A lone tryptophan sits among the helices that form this binding site, offering a broad aromatic surface with a tyrosine beside it. It belongs to a putative TetR-family transcriptional regulator from Alphaproteobacteria, the target for a series of variants of an 80-residue minibinder. All structures and binding outcomes here are computer predictions, not measurements.

Target sequence: MPRKPSHTPESLADSALAQFWYGGYEATSMDTLVKKTGVSRHGIYTDYGSKRSLYLACFPRYHEHVVAPVLNPVFSSHDGLPAITAYFGRLIEMAEGIGLPGPGCFVANAATETAPHDPDVARKVSEHNTKLENAFTMALQREKKSQLPLAHRKALARIIAMFSAALWTSSRSTDNPETLRQHTAVFLDMLENRVK

Starting binder: VTKEDALRIAGPIGRFLARLVIEFAEHKREHSPEFQALSPEEQAAVDQSSIEFALMLFARRGVSPEKLARLRDAYRELLA

Computed backbone of the complex, before any changes:
Amino acid sequence: MPRKPSHTPESLADSALAQFWYGGYEATSMDTLVKKTGVSRHGIYTDYGSKRSLYLACFPRYHEHVVAPVLNPVFSSHDGLPAITAYFGRLIEMAEGIGLPGPGCFVANAATETAPHDPDVARKVSEHNTKLENAFTMALQREKKSQLPLAHRKALARIIAMFSAALWTSSRSTDNPETLRQHTAVFLDMLENRVK
Amino acid sequence: VTKEDALRIAGPIGRFLARLVIEFAEHKREHSPEFQALSPEEQAAVDQSSIEFALMLFARRGVSPEKLARLRDAYRELLA
Repeated sequence: MPRKPSHTPESLADSALAQFWYGGYEATSMDTLVKKTGVSRHGIYTDYGSKRSLYLACFPRYHEHVVAPVLNPVFSSHDGLPAITAYFGRLIEMAEGIGLPGPGCFVANAATETAPHDPDVARKVSEHNTKLENAFTMALQREKKSQLPLAHRKALARIIAMFSAALWTSSRSTDNPETLRQHTAVFLDMLENRVK
Repeated sequence: VTKEDALRIAGPIGRFLARLVIEFAEHKREHSPEFQALSPEEQAAVDQSSIEFALMLFARRGVSPEKLARLRDAYRELLA
């Protein structure tokens, strides 16, 4: 009697994401993936064809589960700087909920480990960064009293996205969420002074 | 189970799940044409996948199977 599948391609990618996020790409073997996902090597190859393709499929899953909940309210907000402040509040709450020290940002981890020698990963990293920059540019544009030209607002949006990645990365080495809040408060104060 | 009850149940875990399961689900219903175009069954599957992903992360941090089961049941009920 054929066994009913115990997974979907999406649930497999979610389990693999959790493993790659904590363990990295190179250090995660197919044997580890079989063990951690509960999906046979044959099932993994049937669904994705390779460890690399499964890894690439993790990027939209990370966006859906982790990035979108913290970022999408910035797009839909009517607020400028307060929307950016709220974004960092949500980010720190996310990091606390996952646990500190945590795994950092999956995308930032990929940017250092795999993107330098894999153009498809590099593209996924670039797409992620563009989404953050677009959200923060939109928020900065809502500051109608600011005299900063669009080019300067875009440059600031890139800095906000870079700080977001750095904050996530620092969460890999701190057990105290107040440290994250203190660094964020200093950054946001500097940002406000620059924009107003 | 209310949003406040979910937050009270698990501290940082409860706040994380409330953000993913309640607030982000509300946001998708209001602001995502792609989500809005899904059937009710497909929408429930997307919501359930967020719950299961969060619980998987909590299992890695040592949350007991009993507590995970309680969280799963509570948050599934909230989305029903």

The binder presents two helices to the target. Helix 4 lies by that tryptophan, W21, while helix 2 runs across target residues from A68 to S76 and from R90 to I98.

## Trial 1: R61L

Swapping the binder's R61 for leucine makes predicted binding much weaker. The arginine, on helix 4, rests against the target's loop residue G99, whereas the leucine variant cannot be placed reliably. A long polar side chain probably suits the exposed backbone there better than a short greasy one.

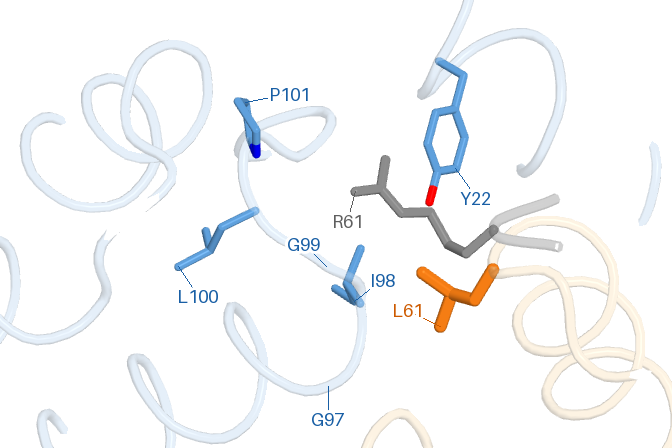
R61L near target Y22 and G97 to P101, with the old side chain gray, the new one orange and target residues blue. Here and below, any dashes link polar atoms that lie close in one sampled model; the text counts only contacts that most of the models share.

## Trial 2: R60K

Next door, R60K sends predicted affinity sharply down. The binder's arginine lies against target Y22, close to the like-charged K36, and with lysine no dependable binding arrangement emerges. Since the charge is unchanged, arginine's flat guanidinium group may be what matters against the tyrosine ring.

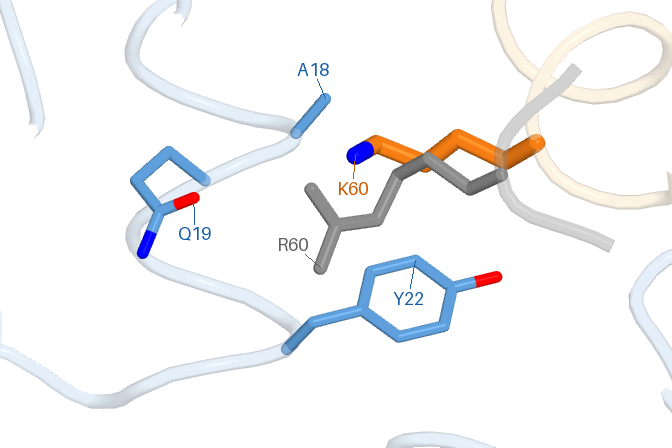
R60K beside target A18, Q19 and Y22.

## Trial 3: H31Y

With H31Y on helix 2, predicted affinity rises sharply. Both rings touch target S76, though the larger tyrosine may cover it better. Elsewhere, binder R61 gains a hydrogen bond to the backbone of target E96, and binder R19 loses contact with target R90. This variant becomes the best design so far.

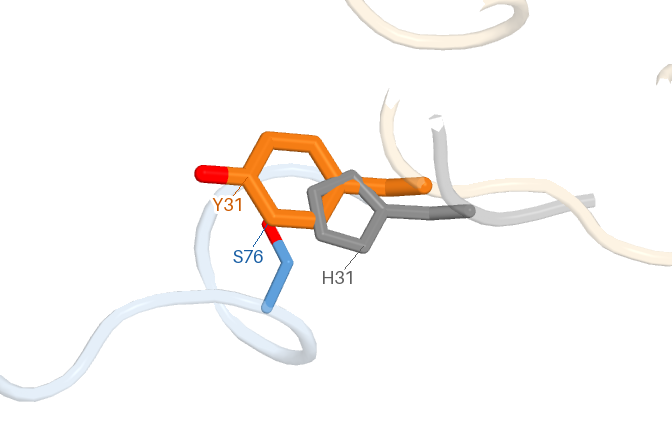
H31Y next to target S76.

## Trial 4: L20E, F53D and L57V

Together, L20E, F53D and L57V leave predicted binding far weaker. In the best design so far, binder L20 leans on target R90 and M94, F53 nestles among target D14, L17, W21 and H65, and L57 grazes target W21, Y22 and I98. The variant has no reliable placement. Putting acids at two hydrophobic contacts is a plausible cause, but the three effects cannot be separated.

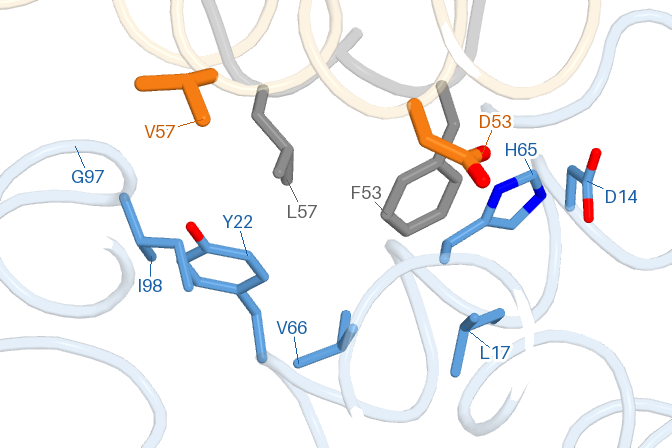
F53D and L57V overlaid on the earlier pose, near target D14, L17, Y22, H65 and I98.

## Trial 5: F58L

Predicted affinity falls with F58L on helix 4. The phenylalanine has no steady contact with the target, and leucine only brushes target G97, so the contacts do not explain the loss. The ring might help support the binder's own fold.

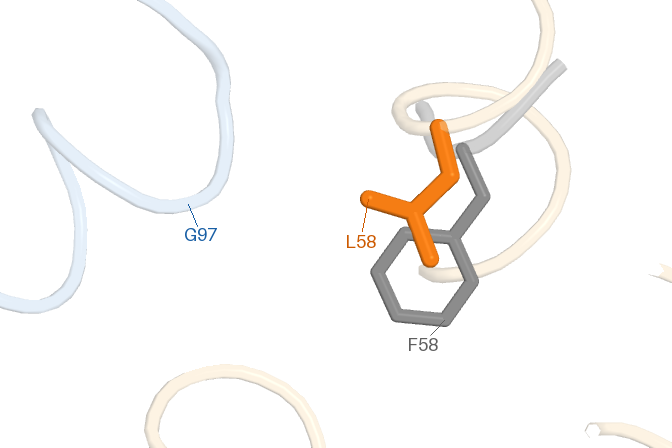
F58L and target G97.

## Trial 6: R19N, L20E and Y31Q

Three helix 2 swaps, R19N, L20E and Y31Q, weaken predicted binding. Binder R19 forms a salt bridge with target E93 that asparagine cannot keep, and the new E20 brings a negative charge near that same glutamate. Q31 still touches target S76. Trading attraction for repulsion could explain the decline, although losing the tyrosine may also contribute.

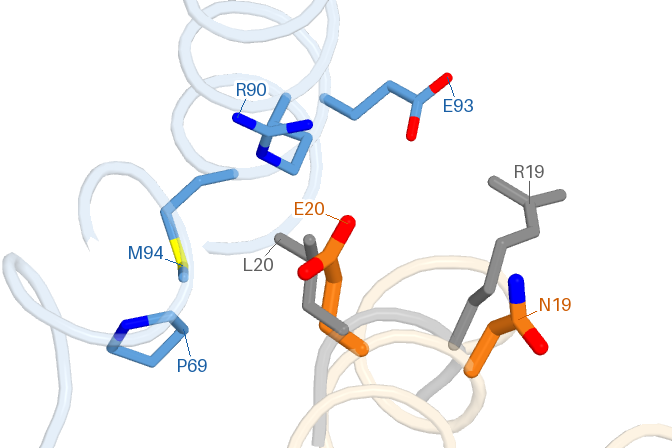
L20E and R19N among target P69, R90, E93 and M94.

## Trial 7: S49H

The helix 4 swap S49H causes a large drop in predicted affinity. The serine sits just within reach of the target's D14, R61 and H65, and with histidine the complex becomes uncertain. There may simply be too little room for a ring.

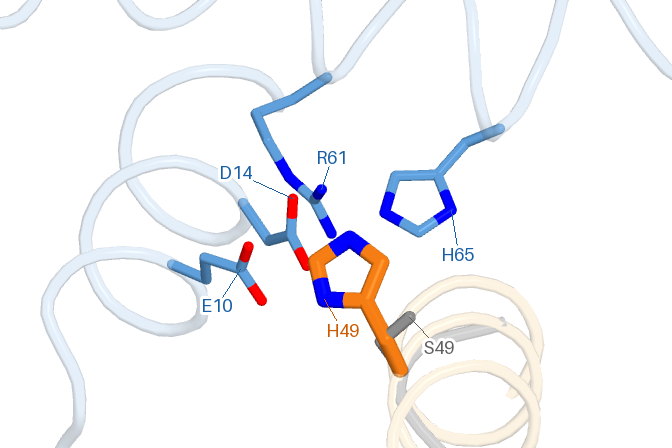
S49H overlaid on the earlier pose, with target E10, D14, R61 and H65.

## Trial 8: F16K, F24M and F53N

Predicted binding is much weaker when F16K, F24M and F53N are combined. Beforehand, binder F16 touches target E93, F24 covers target A68 and P69, and F53 occupies the patch by target W21. Without these rings the binder finds no convincing position. Lost hydrophobic packing is a likely reason, but no single swap can be blamed.

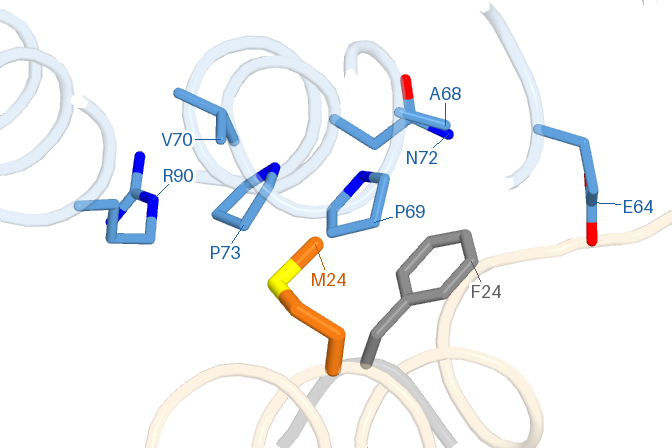
F24M overlaid on the earlier pose, near target E64, A68, P69 and N72.

## Trial 9: L17V, H27E and R60I

The combination of L17V, H27E and R60I lowers predicted affinity steeply. Binder H27 lies against target N72 and P73 and hydrogen-bonds to S76, while glutamate only skims them. V17 loses leucine's faint contact with target M94 and G97, and I60 still meets target Y22.

Binder Y31 also leaves target S76, and binder R61 shifts its backbone hydrogen bond from target E96 to I98. New hydrogen bonds from binder S49 to the target's D14 and R61 do not make up the difference. A loosened grip around S76 is one possible explanation.

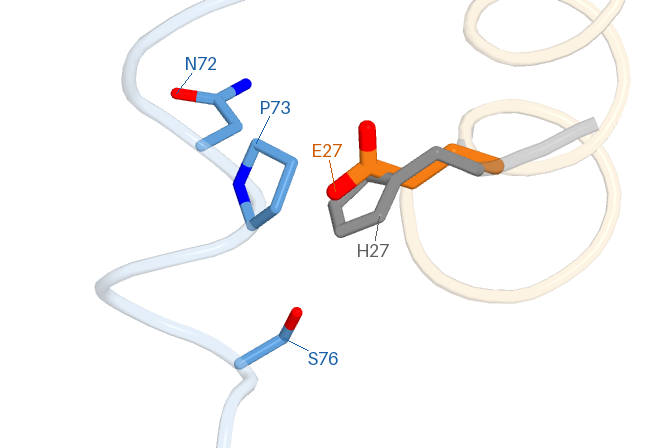
H27E facing target N72, P73 and S76.

## Trial 10: M56S

M56S weakens predicted binding greatly. Methionine reaches from helix 4 to lie across target D14 and S15, and the serine variant has no trustworthy fit. Although those target residues are polar, they seem to favor a long side chain that covers them over a small hydroxyl.

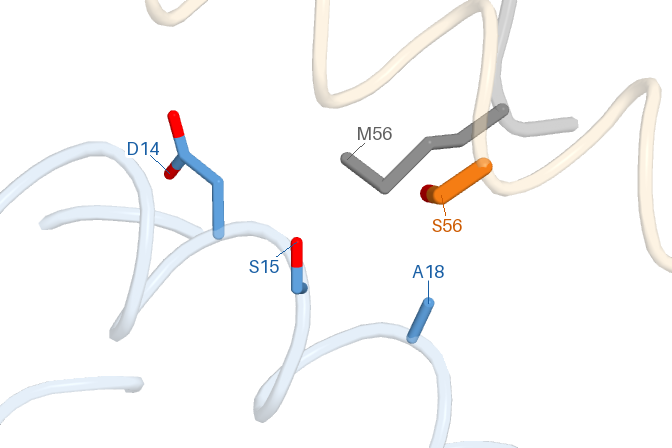
M56S with target D14, S15 and A18.

## Trial 11: F53K

Predicted affinity falls a long way with F53K. The phenylalanine contacts target D14, L17, W21 and H65, but the variant sits in a different pose, with its lysine against target E96. Lysine could in principle pair with D14, yet this patch appears to prefer an uncharged ring.

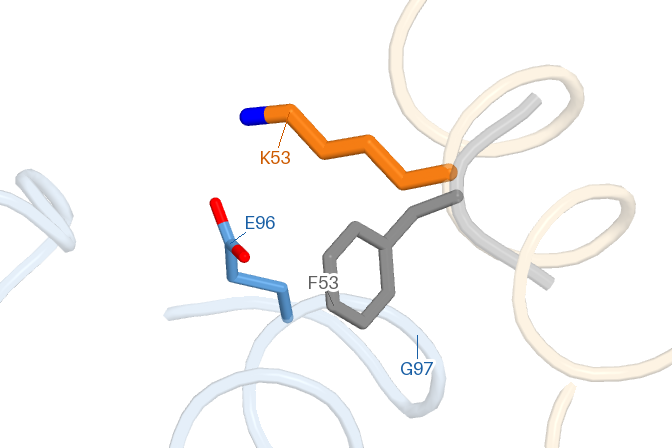
F53K near target E96 and G97, with the old binder overlaid on the new pose.

## Trial 12: L20H

On helix 2, L20H strengthens predicted binding. Histidine keeps leucine's contacts with target R90 and M94, hydrogen-bonds to their backbone and also reaches target P69. Binder R19 regains its contact with R90. A ring that both fills the space and offers polar atoms plausibly accounts for the gain, and H20 joins Y31 in the best design so far.

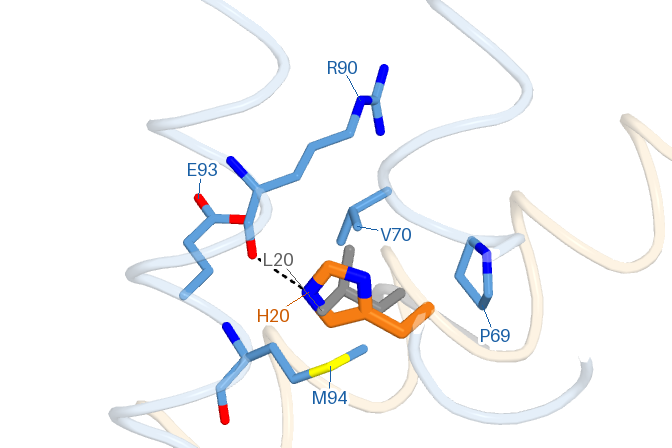
L20H among target P69, V70, R90, E93 and M94.

## Trial 13: F24Y

F24Y leaves predicted affinity essentially unchanged. The binder's ring stays on target A68 and P69, and tyrosine adds contact and a hydrogen bond with target E64. Binder M56 also picks up target A18. The new bond may only repay the cost of taking polar groups out of water, and the best design so far keeps F24.

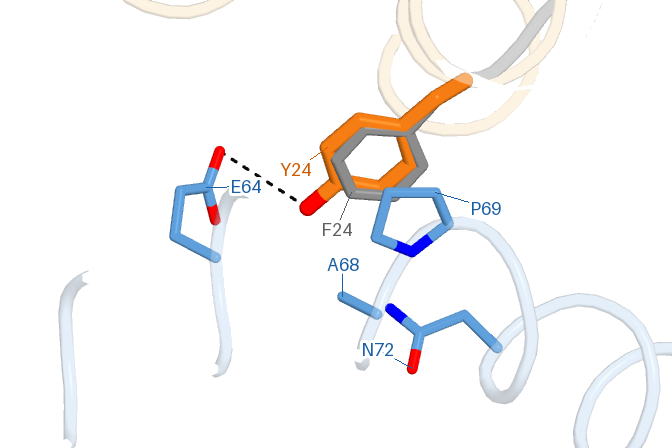
F24Y beside target E64, A68, P69 and N72.

## Trial 14: F53D

On its own, F53D makes predicted binding far weaker. The variant has no reliable pose to replace the one with the ring seated by target L17, W21 and H65. Aspartate removes hydrophobic surface and would sit near the like-charged target D14. Because lysine also fares badly here, losing the ring is the likelier common cause.

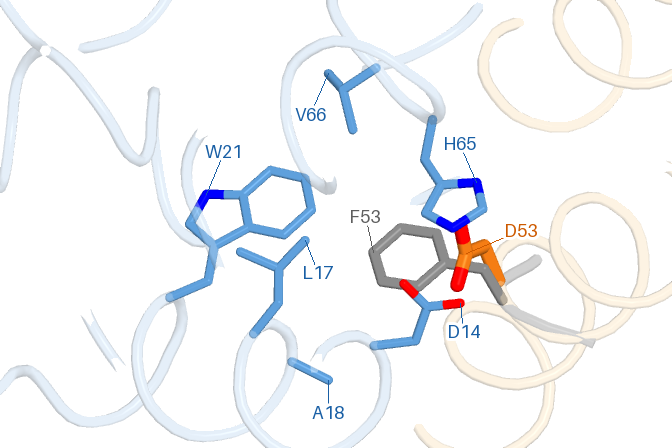
F53D overlaid on the earlier pose, among target D14, L17, W21 and H65.

## Trial 15: K28H

Predicted affinity declines with K28H. The lysine on helix 2 forms a salt bridge with target E64, whereas histidine makes no lasting target contact. Binder R19 also slips off target R90. Shorter and mostly neutral, histidine probably lacks both the reach and the charge for this pairing.

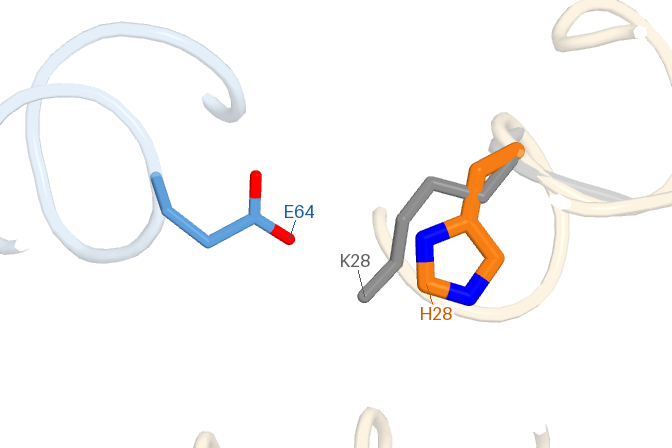
K28H and target E64.

## Trial 16: A6V, F16K and H20L

Made together, A6V, F16K and H20L raise predicted affinity. Binder F16 rests on target M94 and G97, while K16 lies along target E93 and E96 and forms a salt bridge with E96, despite the target's positive R181 nearby. The restored L20 gives up histidine's hydrogen bonds but touches target R90, E93 and M94. Position 6, on helix 1, has no steady target contact either way.

Binder L17, F24 and R61 gain contacts with target G97, E64 and G99, respectively. Meanwhile, target E96 loses its contact with binder P12 and its salt bridge with binder R15, and binder R19 leaves target R90. The lysine's charge pairing is an appealing explanation, but no variant tests it alone. All three swaps are kept.

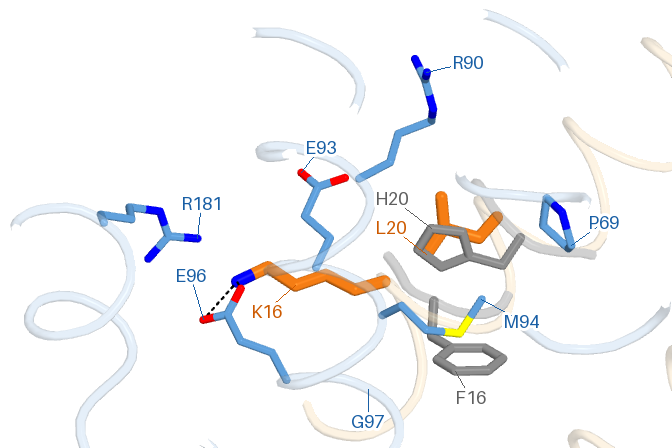
H20L and F16K near target R90, E93, M94, E96 and R181.

## What the target wants

The best design overall comes from trial 16. It differs from the start by A6V, F16K and H31Y, and its predicted binding is much stronger, with a confidently modelled interface.

Final binder: VTKEDVLRIAGPIGRKLARLVIEFAEHKREYSPEFQALSPEEQAAVDQSSIEFALMLFARRGVSPEKLARLRDAYRELLA

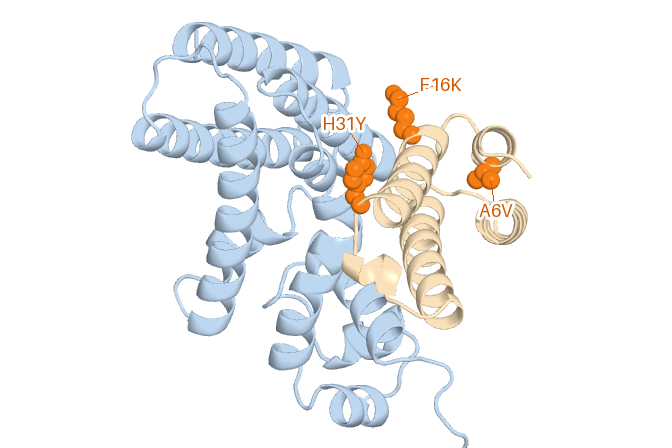
The whole final complex, with the target pale blue, the binder pale orange and side chains that differ from the start as orange spheres.

On binder helix 4, the predictions favor phenylalanine at 53 for the patch around target W21, methionine at 56 across target D14 and S15, and a small residue at 49. They also favor arginines at 60 and 61, the first against target Y22 and the second hydrogen-bonding to the target backbone at E96 and G97.

On helix 2, they favor H27 and Y31 around target S76, and either phenylalanine or tyrosine at 24 over target A68 and P69. Long positive side chains at 16, 19 and 28 meet target E96, E93 and E64, though only K28 is tested alone. Position 20 accepts leucine or histidine, with histidine ahead in the direct comparison.

The changes to avoid, by these predictions, are a charge of either sign at binder position 53, a bulky ring at 49, a short side chain at 56, replacing either arginine at 60 or 61, and probably an acid at 20 or 27.